Q: The target is a DUF1871 domain-containing protein from Bacteroidota.

Target sequence: MNSIIEKINCILALWNPIGVPQEIAMDEYKDYGSELFKYIDNPDLLMNCLEDILINKLELEYDLTNEIHLQDLKDVRDNIIQVCKPK

Starting antibody Fv (H: heavy, L: light, each numbered sequentially; target residues take no prefix): VH: EVQLVESGGGLVQPGGSLRLSCVASGFTFSNYRMNWVRQAPGKGLEWLSYIDGDGRDIYYADSVKGRFTISRDNAKNSMYLQMNSLRAEDTAVYYCVRSESDDYDDYDSPYDESWGQGTLVTVSS VL: DIVMTQSPLSLPVTPGEPASISCRSSQSPEKKIIFIVDWYLQKPGQSPQLLIYLVSKRASGVPDRFSGSGSGTDFTLKISRVEAEDVGVYYCMQIRGGKTFGQGTRLEIK

Folding the sequences together gives this model.
Amino acid sequence: MNSIIEKINCILALWNPIGVPQEIAMDEYKDYGSELFKYIDNPDLLMNCLEDILINKLELEYDLTNEIHLQDLKDVRDNIIQVCKPK
Amino acid sequence: EVQLVESGGGLVQPGGSLRLSCVASGFTFSNYRMNWVRQAPGKGLEWLSYIDGDGRDIYYADSVKGRFTISRDNAKNSMYLQMNSLRAEDTAVYYCVRSESDDYDDYDSPYDESWGQGTLVTVSS
Amino acid sequence: DIVMTQSPLSLPVTPGEPASISCRSSQSPEKKIIFIVDWYLQKPGQSPQLLIYLVSKRASGVPDRFSGSGSGTDFTLKISRVEAEDVGVYYCMQIRGGKTFGQGTRLEIK
């Protein structure tokens, strides 16, 4: 697995929106980093990809009109960008 | 077999200059981010600088910014650290480090890290 | 600036007993930083070597008595049974953006 994709998956596991025990979180989120990597140069498309993963693939109750949920997702997007493209 | 060989360390007076070299073998050099890390005698580690595979993305720690210049020559499998305006606190062993691959099309690039033996730089009157 | 703080700085251990090293990151109140931590071991007279990467993954050749865990700002390296070859200085390092080492923990046999 590419080391940059592993870093993205690690960000997802540390964020852990499902709330699984941390010792298994790396396996839970291991399949999403490659799709997110495709959009790393476009923050808006990256955000759409994160929303799709959260709502449609992880099937979580995420409310796009809730400002706390939205900010949480923006913070995750920014962390993903930073591990791929450190300033 | 991955090998990283540092050279160019030695004794220099404060205000002087040195150029460190690292010659790499056993991997596709241009695909990897390369780094300099230093360790003052009896002290901890400090990550100083990195340069990506094509030489375009460069980082410097604040302690060396403006005095040190990282560069690479992919045709020679070599990385360099030009150190100017040296100070006593720059006295350290300097390590060449290969870190992550930055070939984003390579899906089989493992999370691997290799360190050289280090070269000693002493800045003293 | 990100600061990584290790505890303890000196760790004398009887062979065969467990050891635990803590690493805590600074956190900006204005940003939600997700820290990723790697761990290094520097044995006497050697270059540092990667021990644990991405919080909890063992590097190649690292025995399974070494484990890493943590999230948020608090990360831990554990050695389930310390052996004589485990002597050295252990460093945590955050890898988000510029890389920052902790100050090191010297593990010694007592």

A: All structures and binding outcomes here are computed predictions, with no measurements behind them.

Q: In the first trial, does H:Arg33Met improve binding over the starting design?

A: No, predicted binding is on a par. The CDR-H1 arginine only grazes the target's Pro86, and methionine finds no lasting contact, so this position seems to contribute little. The starting design remains the incumbent.

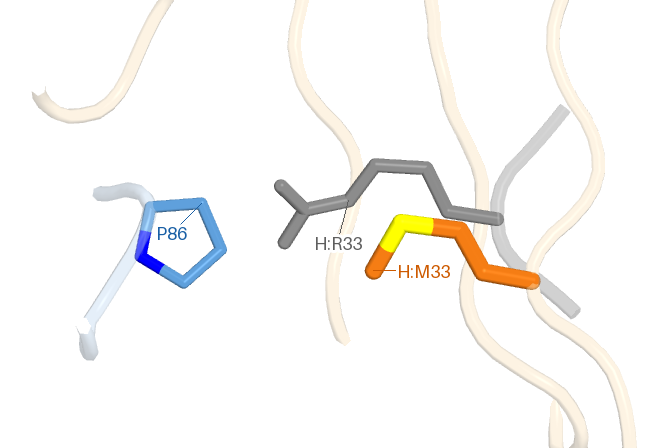
H:Arg33Met near Pro86, with the old side chain in gray, the new in orange and target residues in blue. These views use one predicted model apiece and draw its polar contacts as dashes; the description keeps to bonds found in a majority of the models.

Q: How does binding shift, if at all, with H:Ser109Asp + L:Ile36Val?

A: It shifts upward in the prediction, and this becomes the incumbent. In CDR-H3, the serine brushes Met1, while aspartate has no consistent partner. In CDR-L1, the shorter valine keeps Cys10 but gives up Ile11. Meanwhile L:Ile95 settles against Val83, and L:Gly97 forms a backbone hydrogen bond with Gln82. The light chain may seat better, but neither change can be credited alone.

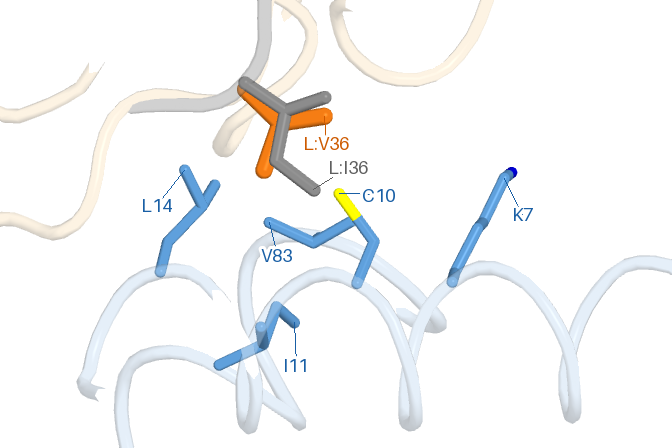
L:Ile36Val with Lys7, Cys10, Ile11, Leu14 and Val83.

Q: Does H:Tyr59Glu sacrifice binding strength?

A: Yes, predicted strength falls, so the incumbent stays. The CDR-H2 tyrosine lies against Lys87. Glutamate could in principle pair with that lysine, but holds no contact, and L:Arg96 also loses Val83. A broad ring apparently serves better here than an opposite charge.

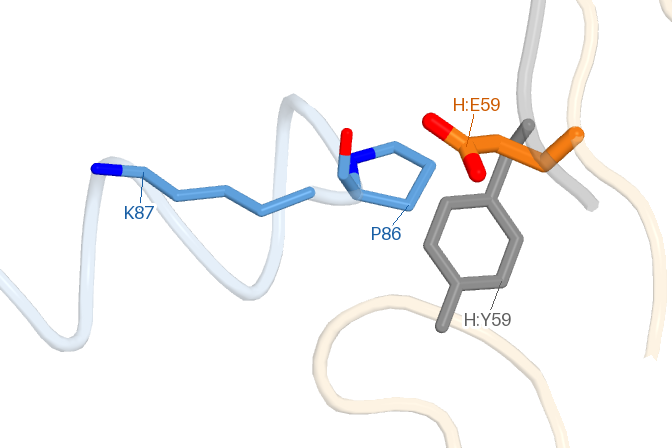
H:Tyr59Glu with Pro86 and Lys87.

Q: Is it correct that L:Arg96Asn outperforms the incumbent?

A: Correct, it is predicted to, and it is carried forward. The CDR-L3 arginine hydrogen-bonds to Asn79 and rests on Gln82 and Val83. Asparagine loses Gln82 but keeps the others and adds a hydrogen bond to Val83's backbone, while L:Val36 reaches Leu14. A neutral side chain may suit this uncharged patch better.

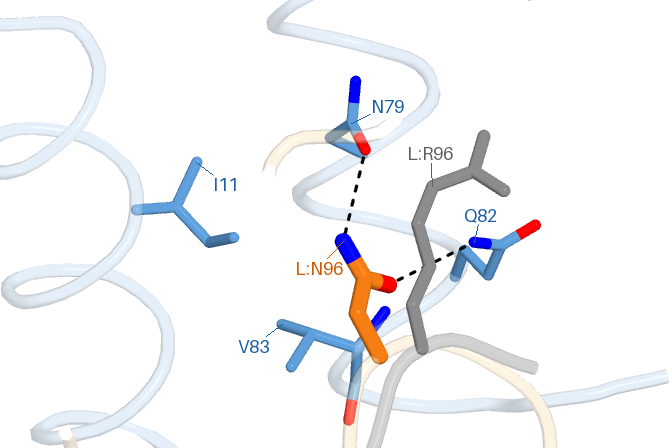
L:Arg96Asn with Ile11, Asn79, Gln82 and Val83.

Q: Does H:Tyr111Ser + L:Ile34Ser improve binding?

A: No, predicted binding declines sharply, and the pair is dropped. H:Tyr111, in CDR-H3, rests on Ser3, a contact serine loses. L:Ile34, in CDR-L1, nestles among Ile11, Leu14, Trp15 and Asn79, with a backbone hydrogen bond to Asn79; serine retains only Leu14. Lost hydrophobic packing is a likely cause, though the two changes are not separated.

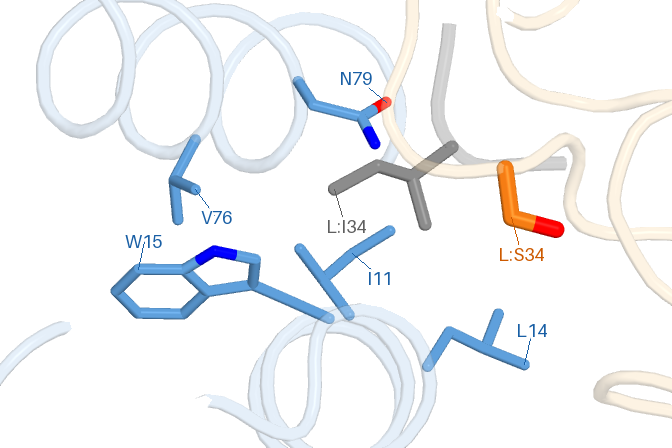
L:Ile34Ser with Ile11, Leu14, Trp15, Val76 and Asn79.

Q: Which way does binding move, if at all, with L:Ile33Leu + L:Tyr53Gly?

A: Downward, by the prediction, so neither is kept. In CDR-L1, isoleucine skims Asn79, and leucine skims both it and Gln82. The framework tyrosine has a glancing contact with Glu6, which glycine lacks. Such small contact differences don't explain the decline.

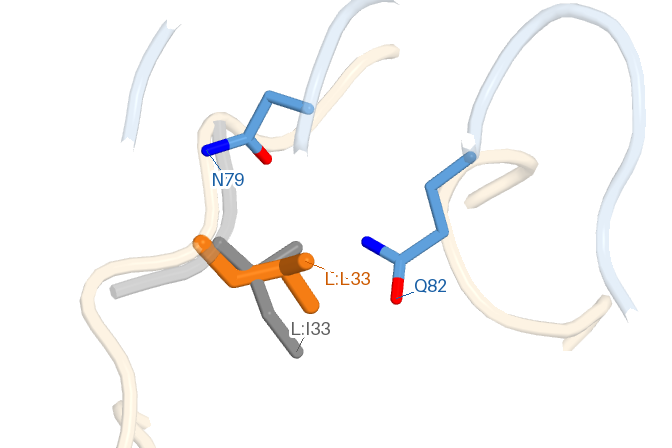
L:Ile33Leu with Asn79 and Gln82.

Q: Does L:Asn96Lys cost binding strength?

A: Yes, the predicted loss is large, and asparagine stays. Lysine still hydrogen-bonds to Asn79 and lies along Asn79, Gln82 and Val83, but the bond to Val83's backbone is gone. As with arginine, the cost may lie in partly burying a positive charge without an acidic partner.

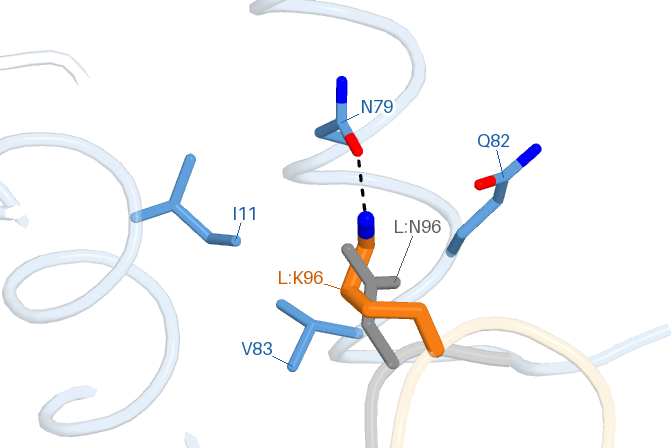
L:Asn96Lys with Ile11, Asn79, Gln82 and Val83.

Q: Would you say L:Ile33His outperforms the incumbent?

A: No, it is predicted to do far worse and is set aside. Isoleucine has only its faint contact with Asn79, and the histidine variant yields no reliable pose, so its contacts cannot be read. Perhaps this residue helps shape CDR-L1.

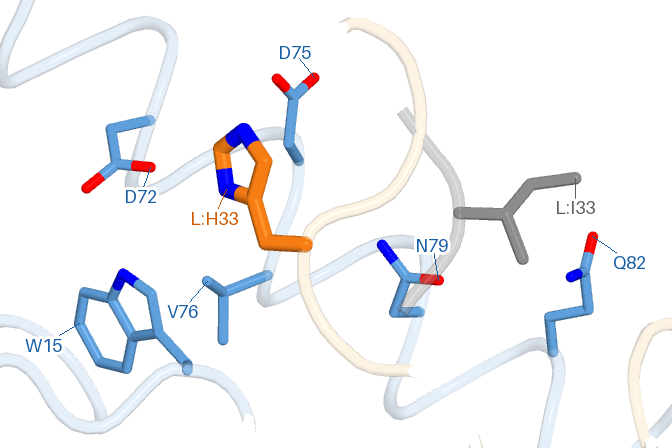
L:Ile33His laid onto the incumbent's pose, with Trp15, Asp72, Asp75, Val76, Asn79 and Gln82.

Q: Is binding improved with L:Val36Gly?

A: No, predicted binding declines, and valine stays. Valine sits against Cys10 and Leu14, whereas glycine merely grazes Asn79 and Val83. The binder shifts position, L:Ile34 loses Ile11, and L:Lys32 loses its backbone hydrogen bond to Asn79. A nonpolar side chain here probably steadies the loop against the target's helix.

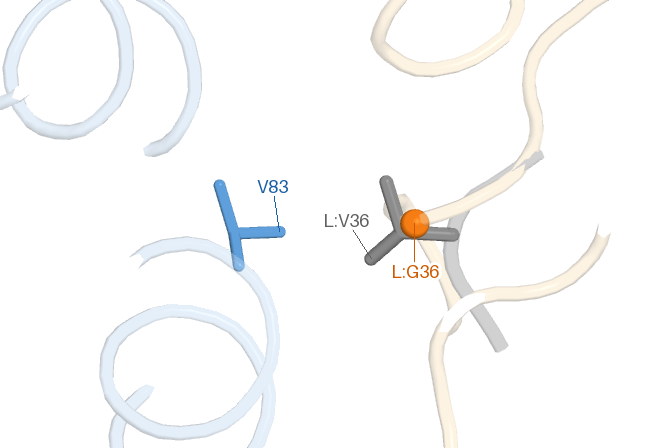
L:Val36Gly near Val83, with the old binder laid onto the new pose.

Q: How does binding respond to H:Arg33Tyr + L:Ile95Leu?

A: Predicted binding hardly shifts, so the incumbent stands. Tyrosine removes a positive charge close to Lys7 but only brushes Ile4 and Lys85. In CDR-L3, leucine keeps isoleucine's contact with Lys7 and adds Val83, while L:Val36 loses Leu14. Small gains and losses may cancel.

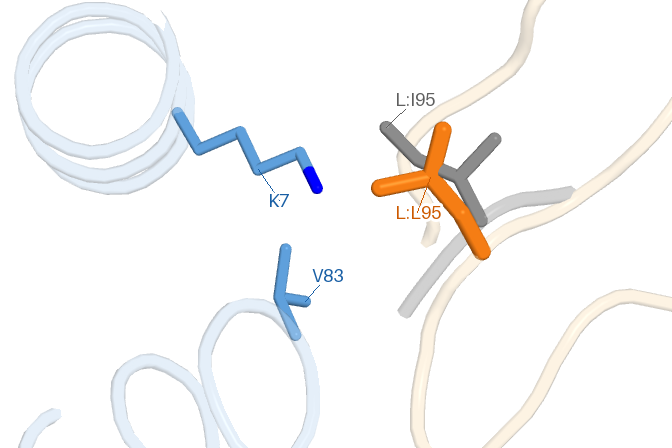
L:Ile95Leu with Lys7 and Val83.

Q: Does L:Tyr53Arg sacrifice binding strength?

A: No, predicted strength is preserved, though the change is not adopted. Where tyrosine skims Glu6, arginine forms a salt bridge with it and a hydrogen bond to Ser3's backbone. These bonds may barely repay the cost of shedding water.

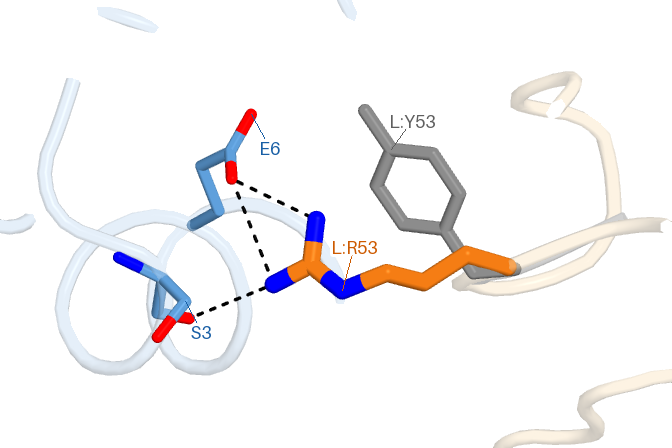
L:Tyr53Arg with Ser3 and Glu6.

Q: Is it correct that L:Ile34Pro outperforms the incumbent?

A: Incorrect; it underperforms badly in the prediction and is discarded. Like serine, proline keeps only Leu14, losing Ile11, Trp15 and Asn79. Proline has no backbone NH to donate and restricts the loop's shape, and the backbone bonds to Asn79 from here and from L:Lys32 disappear. This single change shows how much position 34 matters.

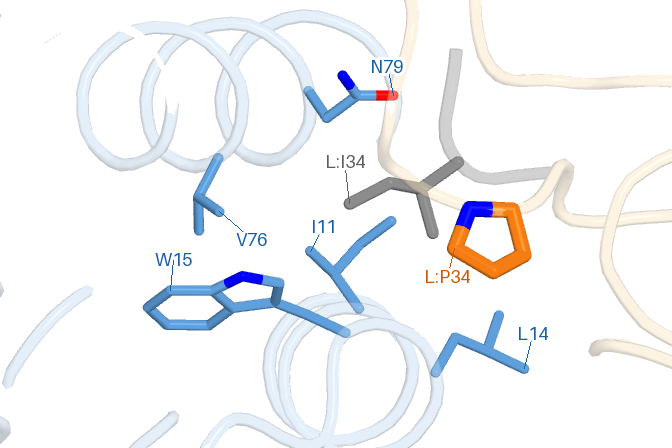
L:Ile34Pro with Ile11, Leu14, Trp15, Val76 and Asn79.

Q: Does L:Asn96Tyr improve binding?

A: Yes, predicted binding improves, making this the incumbent. Tyrosine gives up asparagine's hydrogen bonds and Val83 contact to lie against Asn79 and Gln82. L:Gly97 regains its backbone bond with Gln82, and H:Asp57 forms a salt bridge with Lys87, although L:Lys32 loses its bond to Asn79. A broad, neutral side chain seems able to outweigh the lost hydrogen bonds.

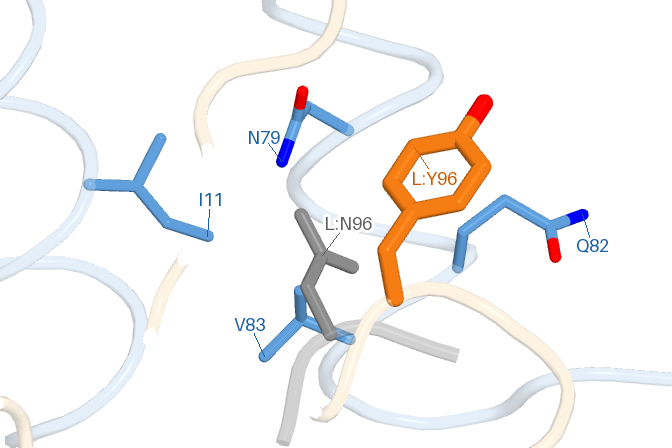
L:Asn96Tyr with Ile11, Asn79, Gln82 and Val83.

Q: What shift, if any, comes with H:Tyr50Met?

A: Essentially none is predicted, and tyrosine stays. This CDR-H2 residue rests on Pro86 and hydrogen-bonds to its backbone. Methionine keeps only the packing, suggesting that nonpolar contact with the proline is enough.

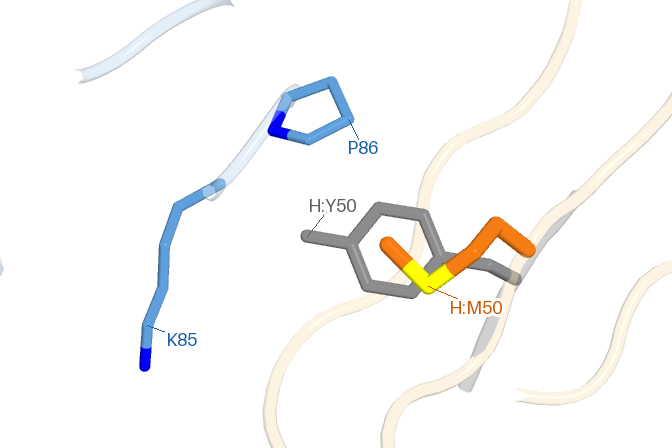
H:Tyr50Met with Lys85 and Pro86.

Q: Does L:Ile95Glu + L:Gly97Thr give up binding strength?

A: Yes, a great deal in the prediction, so neither is kept. Glutamate trades isoleucine's packing against Lys7 and Val83 for a salt bridge with Lys7. Threonine loses glycine's backbone bond to Gln82, perhaps because it cannot adopt the same turn. Either change to CDR-L3, or both, could be responsible.

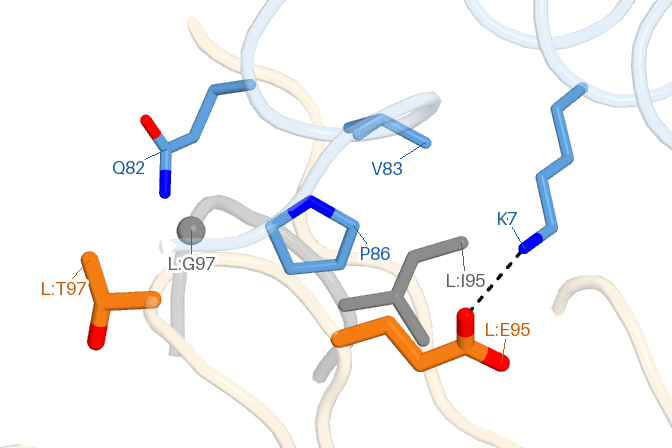
L:Ile95Glu + L:Gly97Thr with Lys7, Gln82, Val83 and Pro86.

Q: Would you say H:Asp52Asn + L:Tyr96His outperforms the incumbent?

A: No, predicted performance is on par, and the incumbent holds. In CDR-H2, asparagine loses aspartate's slight contact with Lys85. Histidine keeps tyrosine's contacts with Asn79 and Gln82 and adds a hydrogen bond to Asn79. Another largely neutral ring appears acceptable, though it is tried only in this pair.

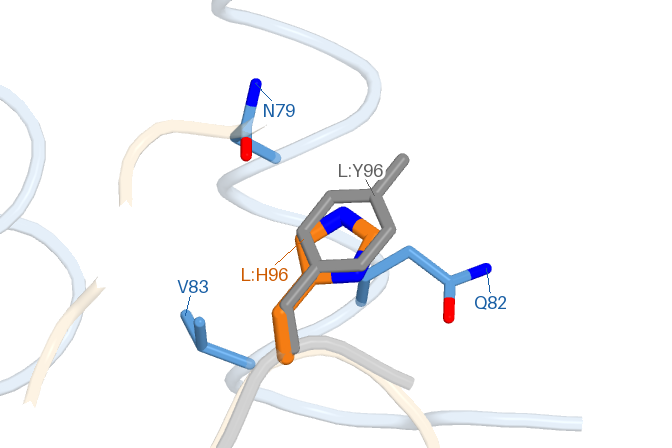
L:Tyr96His with Asn79, Gln82 and Val83.

Q: Which design is best overall?

A: The one carrying H:Ser109Asp + L:Ile36Val + L:Arg96Tyr, which has a confidently modelled interface and is predicted to bind far better than the start.

Its sequence: VH: EVQLVESGGGLVQPGGSLRLSCVASGFTFSNYRMNWVRQAPGKGLEWLSYIDGDGRDIYYADSVKGRFTISRDNAKNSMYLQMNSLRAEDTAVYYCVRSESDDYDDYDDPYDESWGQGTLVTVSS VL: DIVMTQSPLSLPVTPGEPASISCRSSQSPEKKIIFVVDWYLQKPGQSPQLLIYLVSKRASGVPDRFSGSGSGTDFTLKISRVEAEDVGVYYCMQIYGGKTFGQGTRLEIK

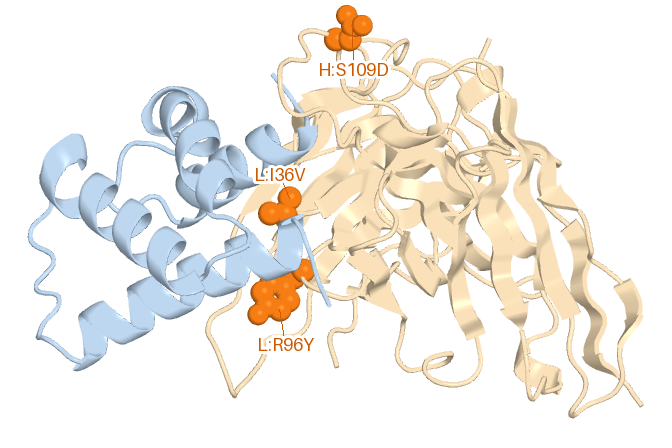
The final complex, with the target pale blue, the binder pale orange and side chains that differ from the start as orange spheres.

Q: What does this target want from a binder?

A: The predictions favor hydrophobic light-chain contacts along its helices: L:Ile34 against Leu14 and Trp15, with its backbone bonded to Asn79; a nonpolar residue such as L:Val36 on Cys10; and isoleucine or leucine at L:95 against Lys7 and Val83. L:Leu54 and L:Val55 extend that surface but are never varied.

At L:96, they favor an uncharged side chain, with tyrosine ahead of asparagine, beside L:Gly97 and its backbone bond to Gln82. On the heavy chain, they favor H:Tyr59 against Lys87 and tyrosine or methionine at H:50 on Pro86.

They disfavor positive charge at L:96, proline at L:34, glycine at L:36, histidine at L:33 and glutamate at H:59. Serine at L:34 and glutamate at L:95 are suspect, though tried only in pairs. An added salt bridge does not by itself raise predicted binding, so preserving close packing comes first.